Student: A glutamate sits on a strand of our target, a PaaI family thioesterase from an Alphaproteobacteria bacterium, two positions from an arginine. How does a nanobody fit against such a site?

The target sequence is: MTTAARPAPAGYTAVFGETGFNKYVGPVWQSPDKAEFLFDVGDIHLNGGQALHGGMAMALADIVMGCSVRDALEGATAMTISLNCDLIGPARLGDRIRGEATITRRTRSIVFISCALTVEGKPILTATGIWKILGTE

The starting nanobody is: QVQLQESGGGLVQPGGSLRLSCIASGRTDSLSRMGWFRQVPGKERTFVSGIQLIGDITYYVNSVKGRFTISRDRAKNTVYLQMNSLKPEDTAVYYCAARPFGFSWDYWGQGTQVTVSS

This is the structural model for those sequences.
Amino acid sequence: MTTAARPAPAGYTAVFGETGFNKYVGPVWQSPDKAEFLFDVGDIHLNGGQALHGGMAMALADIVMGCSVRDALEGATAMTISLNCDLIGPARLGDRIRGEATITRRTRSIVFISCALTVEGKPILTATGIWKILGTE
Amino acid sequence: QVQLQESGGGLVQPGGSLRLSCIASGRTDSLSRMGWFRQVPGKERTFVSGIQLIGDITYYVNSVKGRFTISRDRAKNTVYLQMNSLKPEDTAVYYCAARPFGFSWDYWGQGTQVTVSS
Repeated sequence: MTTAARPAPAGYTAVFGETGFNKYVGPVWQSPDKAEFLFDVGDIHLNGGQALHGGMAMALADIVMGCSVRDALEGATAMTISLNCDLIGPARLGDRIRGEATITRRTRSIVFISCALTVEGKPILTATGIWKILGTE
Repeated sequence: QVQLQESGGGLVQPGGSLRLSCIASGRTDSLSRMGWFRQVPGKERTFVSGIQLIGDITYYVNSVKGRFTISRDRAKNTVYLQMNSLKPEDTAVYYCAARPFGFSWDYWGQGTQVTVSS
């Protein structure tokens, strides 16, 4: 696979991707303040209509929310329990998707979180999710 | 428009403590996060700590975890950075910053100097 990936903005780091899937789909970049995620749409991410595949958009939402939960938990493990996505706009080859998540509530063992994905300020996905914190008593 | 005013900087010996404060005023209801950045002369500002205003979720760069604590007083629209176990490498100008929901860190204070030296 040869990619002509855009460079990350200064200070951004890759969110991996210890698995084949996250490595395969390409880098998701995270800002150093943890608030923002970036992803560049390549040709492998498109559906038959030359738009971002809906499944890829949902996977990106899962990555964004999951990483945001992990950051807030100072390294504790959490897993996805529920993910509800509204696919509300298109993305195209070469678009840079911006992701932002907000933890709406955290209990001892559960995190409630929301996510928005945009392209140049236009919404393409909104989501809500529930994560279970592992290793709690 | 949001205005940010820092205070609490100063000179301290290694191992000492300081508490920075940042008072926010103006249209603060649209803010999603507040936080602290720091800058050493000749280098870019770097993230130190942030707080998500819904739910008070906190974030830290690895080099300050366990030593710095961010918190806030909702009634005073004030965010604090308690800095313990200070090291010479913590010497920098510390800036309070605020991030509107859906935007970048658009609002900045004037900065407050923190100097850690014997």

Tutor: We can compare each design with the incumbent, the best so far. All structures and outcomes here are computed, not measured. Numbering is sequential along each chain, not by an antibody scheme.

Student: What do the binder changes Tyr59His in CDR2 and Arg99Tyr in CDR3 do together?

Tutor: Predicted affinity decreases sharply. In the incumbent, Tyr59 lies against target Lys34 and Asp71, while Arg99 touches target Ala35 and forms a salt bridge with that glutamate, Glu100, despite target Arg98 nearby. The new design has no reliable pose, and neither change can be singled out.

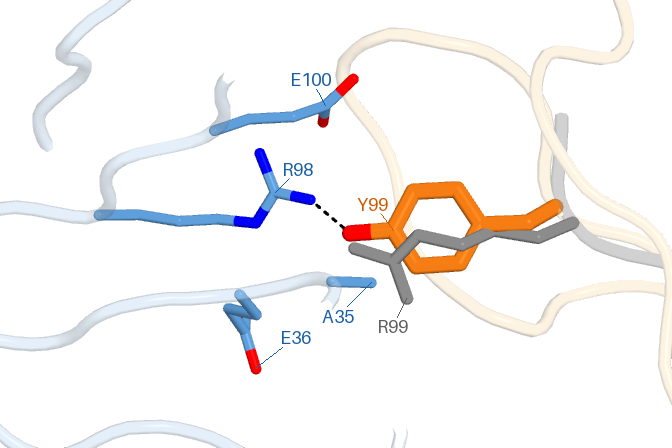
Arg99Tyr near target Ala35, Arg98 and Glu100, with the old side chain gray, the new one orange and target residues blue. Here and below, any dashes link polar atoms that lie close in one sampled model; the text goes by what most predictions agree on, which may be fewer bonds.

Student: And Gln52Ile, in CDR2?

Tutor: It is predicted to be very harmful. Gln52 rests on target Thr102 and Ile103 and hydrogen-bonds to the latter's backbone. Isoleucine cannot make that bond and branches near its own backbone, but without a dependable pose the cause is uncertain.

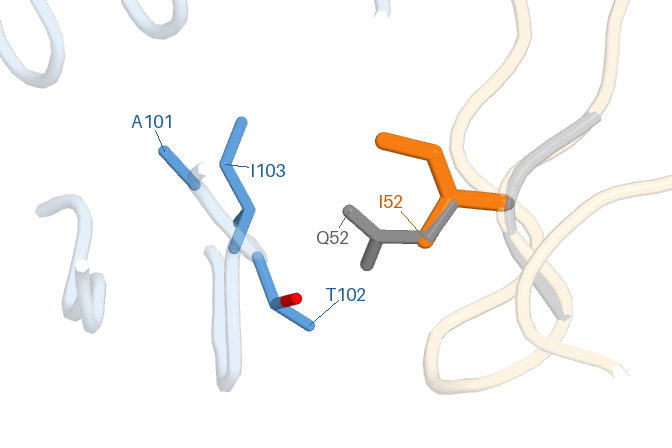
Gln52Ile, laid onto the earlier pose, beside target Thr102 and Ile103.

Student: What about Ile57Met, in the same loop?

Tutor: The predicted effect is strongly negative. Ile57 fits against target Ala72 and Ile103, whereas the methionine design finds no convincing placement. Both side chains are hydrophobic, so shape may matter here.

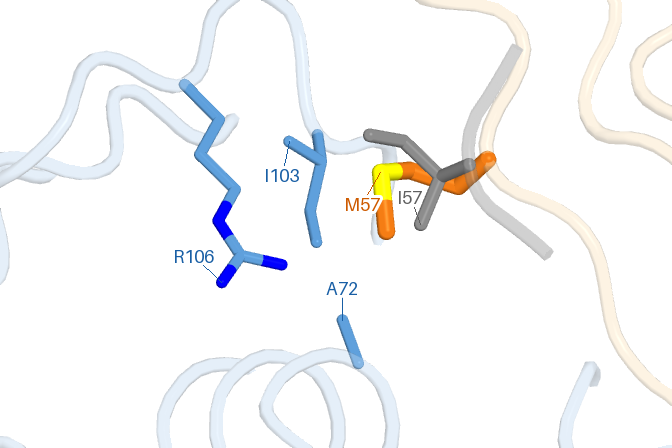
Ile57Met near target Ala72, Ile103 and Arg106.

Student: How does Ile54Leu, also in CDR2, fare?

Tutor: Predicted binding is improved. Ile54 only grazes target Thr102, Ile103 and Thr104, while leucine settles against Thr104. Moving the branch outward probably lets it reach the threonine better. This design becomes the incumbent.

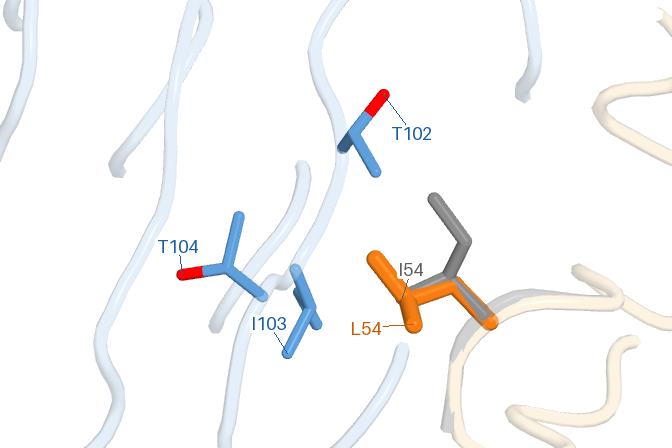
Ile54Leu beside target Thr102, Ile103 and Thr104.

Student: Then Leu54Asn?

Tutor: That is expected to hurt. Asparagine merely brushes target Ile103 and Thr104. It resembles leucine in shape but is polar, suggesting that this spot needs hydrophobic character as well as fit. Leu54 stays.

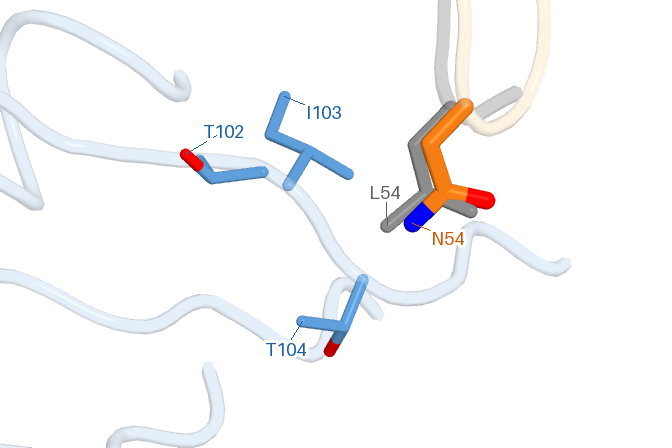
Leu54Asn beside target Thr102, Ile103 and Thr104.

Student: What happens with Arg99Phe?

Tutor: Predicted binding is greatly reduced, and no trustworthy pose emerges. A phenyl ring might still cover target Ala35, but it cannot replace the salt bridge to Glu100.

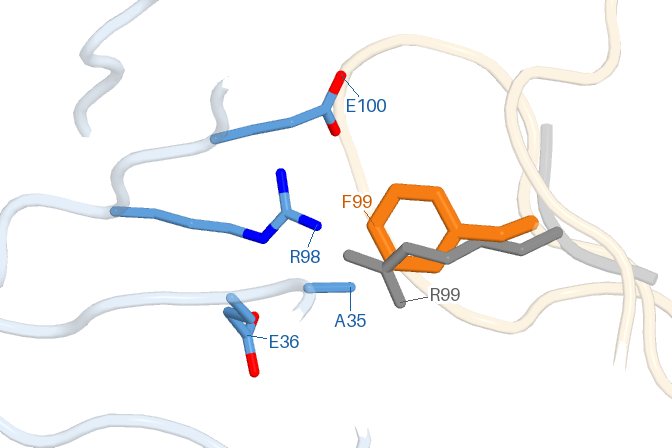
Arg99Phe near target Ala35, Arg98 and Glu100.

Student: Suppose we combine Ser32Thr in CDR1 with Gly102His in CDR3?

Tutor: The predicted effect is negative. Serine and threonine both just skim target Glu100. Gly102 makes backbone hydrogen bonds to target Arg98 and Glu100, whereas histidine holds no lasting contact. That loss is a plausible cause, though the changes are not separated.

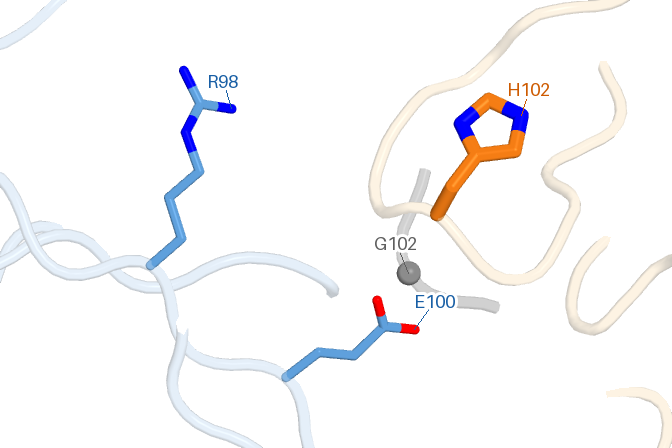
Gly102His near target Arg98 and Glu100.

Student: And Trp105Tyr, in CDR3?

Tutor: Predicted affinity decreases. Like tryptophan, tyrosine lies against Asp33 in a target loop and hydrogen-bonds to it, and binder Ser32 even gains a hydrogen bond to target Glu100. These contacts do not explain the decline.

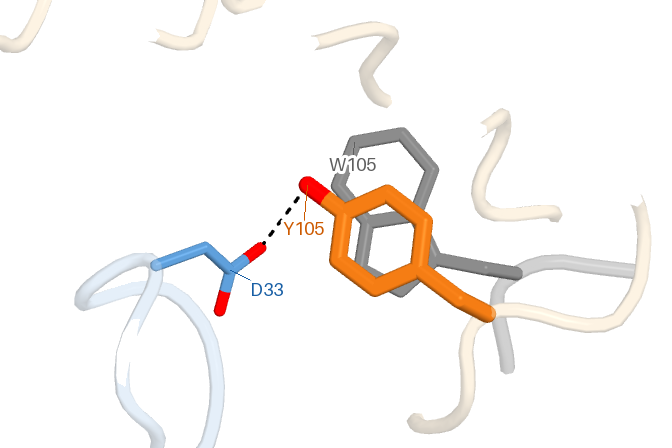
Trp105Tyr beside target Asp33.

Student: What does Arg99Gln do?

Tutor: It is expected to hurt badly, leaving no credible pose. Glutamine is polar and flexible, but shorter than arginine and neutral. Together with the phenylalanine result, this suggests that target Glu100 needs a positive partner with enough reach.

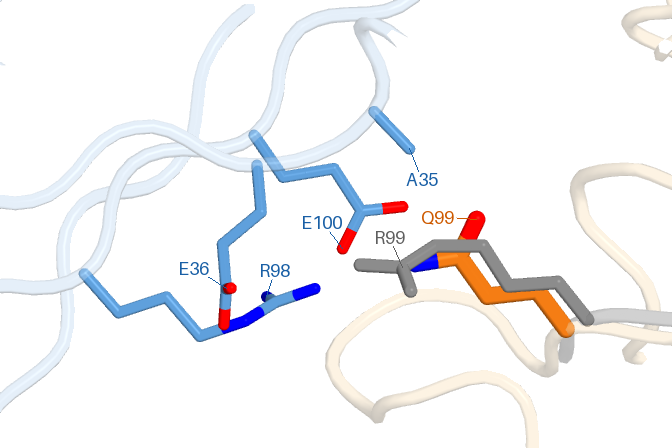
Arg99Gln near target Ala35, Arg98 and Glu100.

Student: How about Arg33Thr in CDR1 with Phe103Trp in CDR3?

Tutor: Predicted affinity decreases steeply. Binder Arg33 touches target Ala35 and hydrogen-bonds to the backbone of target Asp33, while Phe103 uses its backbone to bond with target Arg98. The pair yields no reliable pose. Lost reach at 33 or added bulk at 103 could be responsible.

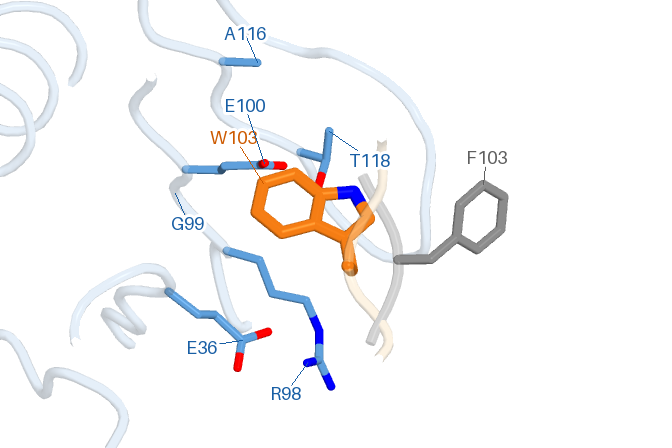
Phe103Trp near target Glu36, Arg98 and Glu100.

Student: And Gly102Leu?

Tutor: This is predicted to be helpful. Leucine keeps the backbone bond to target Glu100, gives up the one to Arg98, and lies across Gly99, Glu100 and Thr118. Binder Phe101 now meets target Ala116, and binder Ser32 hydrogen-bonds to Glu100. An aliphatic side chain seems to fill space that glycine leaves empty and the more polar histidine fails to use. Leu102 joins Leu54 in the incumbent.

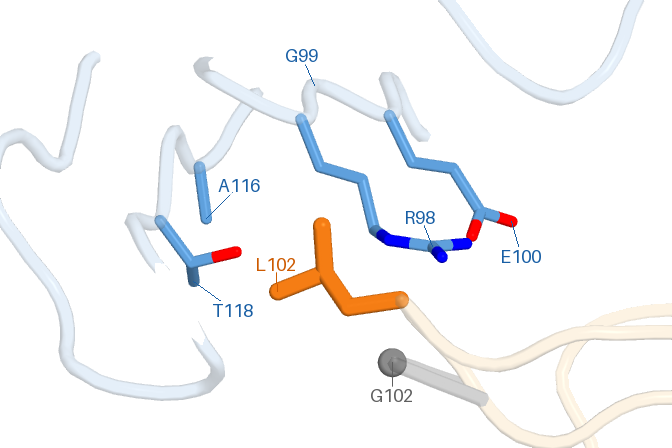
Gly102Leu near target Gly99, Glu100 and Thr118.

Student: What follows from Tyr59Arg?

Tutor: Predicted binding is reduced. Tyrosine covers target Lys34 and the helix residues Asp71 and Ala72. Arginine trades this for a hydrogen bond to the backbone of target Ser68. Binder Arg33 gains bonds to target Glu100 and Ala101, but binder Ser32 loses its bond to Glu100 and Arg99 leaves target Ala35. The new polar contacts apparently do not repay the lost packing.

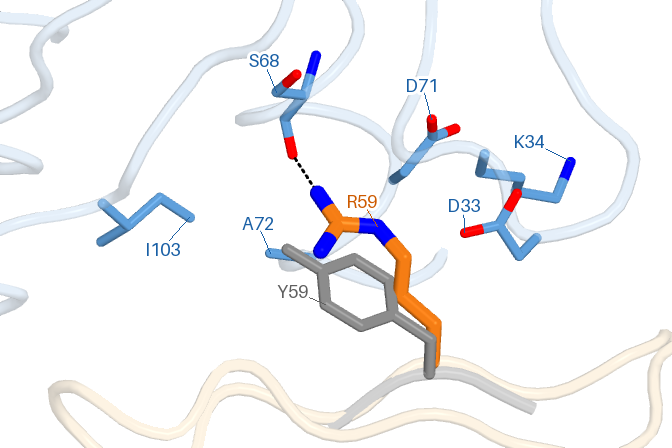
Tyr59Arg near target Lys34, Ser68, Asp71 and Ala72.

Student: What about Gln52Ile together with Arg99Trp?

Tutor: The pair is predicted to be severely harmful, with no dependable pose. It removes the side chains that bond to target Ile103 and Glu100. Gln52Ile is already very damaging alone, so this says little about tryptophan itself.

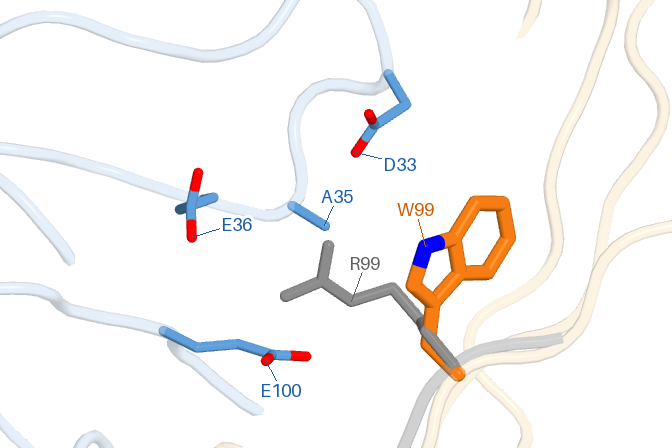
Arg99Trp, laid onto the earlier pose, near target Asp33, Ala35 and Glu100.

Student: And Gln52Met with Ser104Asp, in CDR3?

Tutor: Predicted affinity decreases. Methionine keeps the packing on target Thr102 and Ile103 without glutamine's hydrogen bond. Ser104 hardly reaches target Arg98, whereas aspartate forms a salt bridge with it but sits near the like charge of target Glu36. Binder Arg33 also pairs with target Glu100. Repulsion may outweigh these gains, though neither change is isolated.

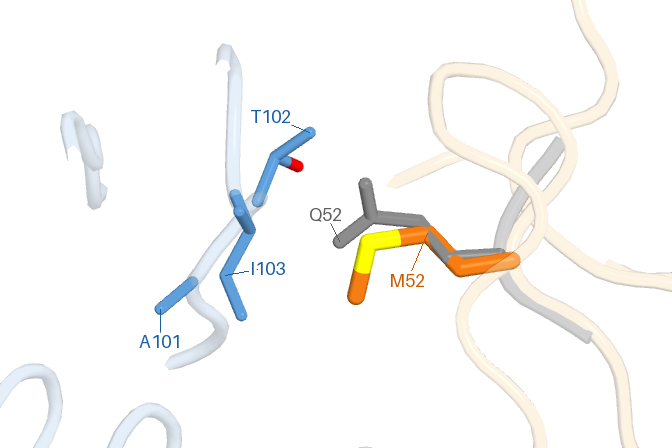
Gln52Met beside target Ala101, Thr102 and Ile103.

Student: How does Gln52Met fare with Tyr59Leu?

Tutor: The predicted effect is positive, and both changes enter the incumbent. Met52 again rests on target Thr102 and Ile103, and Leu59 leaves target Lys34 but covers Asp71 and Ala72. Binder Arg33 gains a salt bridge to target Glu100 and a hydrogen bond to the Ala101 backbone, while framework Phe37 meets target Asp33. Neither change earns the credit alone. Still, glutamine's hydrogen bond appears dispensable, so isoleucine's problem at 52 may be its branching.

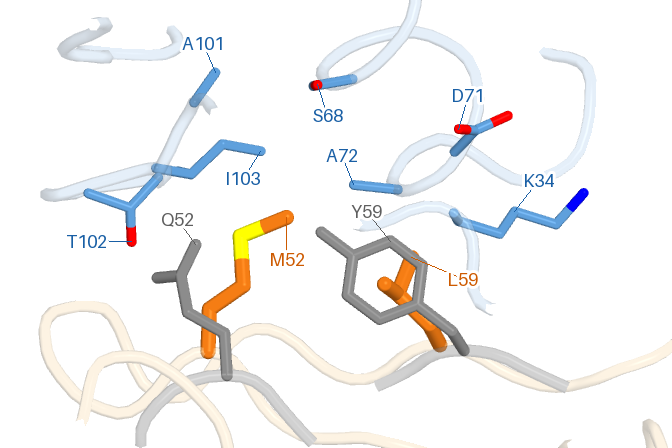
Tyr59Leu and Gln52Met near target Asp71, Ala72, Thr102 and Ile103.

Student: Which design is best overall?

Tutor: That one, carrying Gln52Met, Ile54Leu, Tyr59Leu and Gly102Leu. Its predicted binding is greatly improved over the start, and its modelled interface is confident.

Its sequence is: QVQLQESGGGLVQPGGSLRLSCIASGRTDSLSRMGWFRQVPGKERTFVSGIMLLGDITLYVNSVKGRFTISRDRAKNTVYLQMNSLKPEDTAVYYCAARPFLFSWDYWGQGTQVTVSS

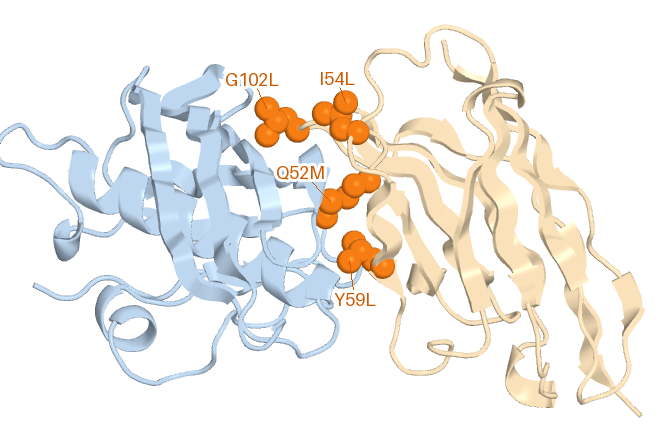
The final complex, with the target pale blue, the binder pale orange and side chains that differ from the start as orange spheres.

Student: So what does this target want from a binder?

Tutor: The predictions favor surrounding target Glu100 with binder Arg99, Arg33, Ser32 and the backbone of residue 102. They also favor well-fitted hydrophobic side chains: unbranched Met52 on target Thr102 and Ile103, Leu54 on Thr104, Ile57 on Ile103 and Arg106, Leu59 on Asp71 and Ala72, and Leu102 on Ala116 and Thr118. Against target Asp33, they prefer the broad, hydrogen-bonding ring of Trp105.

They argue against neutral replacements for Arg99, isoleucine at 52, asparagine at 54, methionine at 57, arginine at 59 and tyrosine at 105. Histidine at 59 or 102, threonine at 32 or 33, tryptophan at 103 and aspartate at 104 are less certain warnings, since each appears only alongside another change.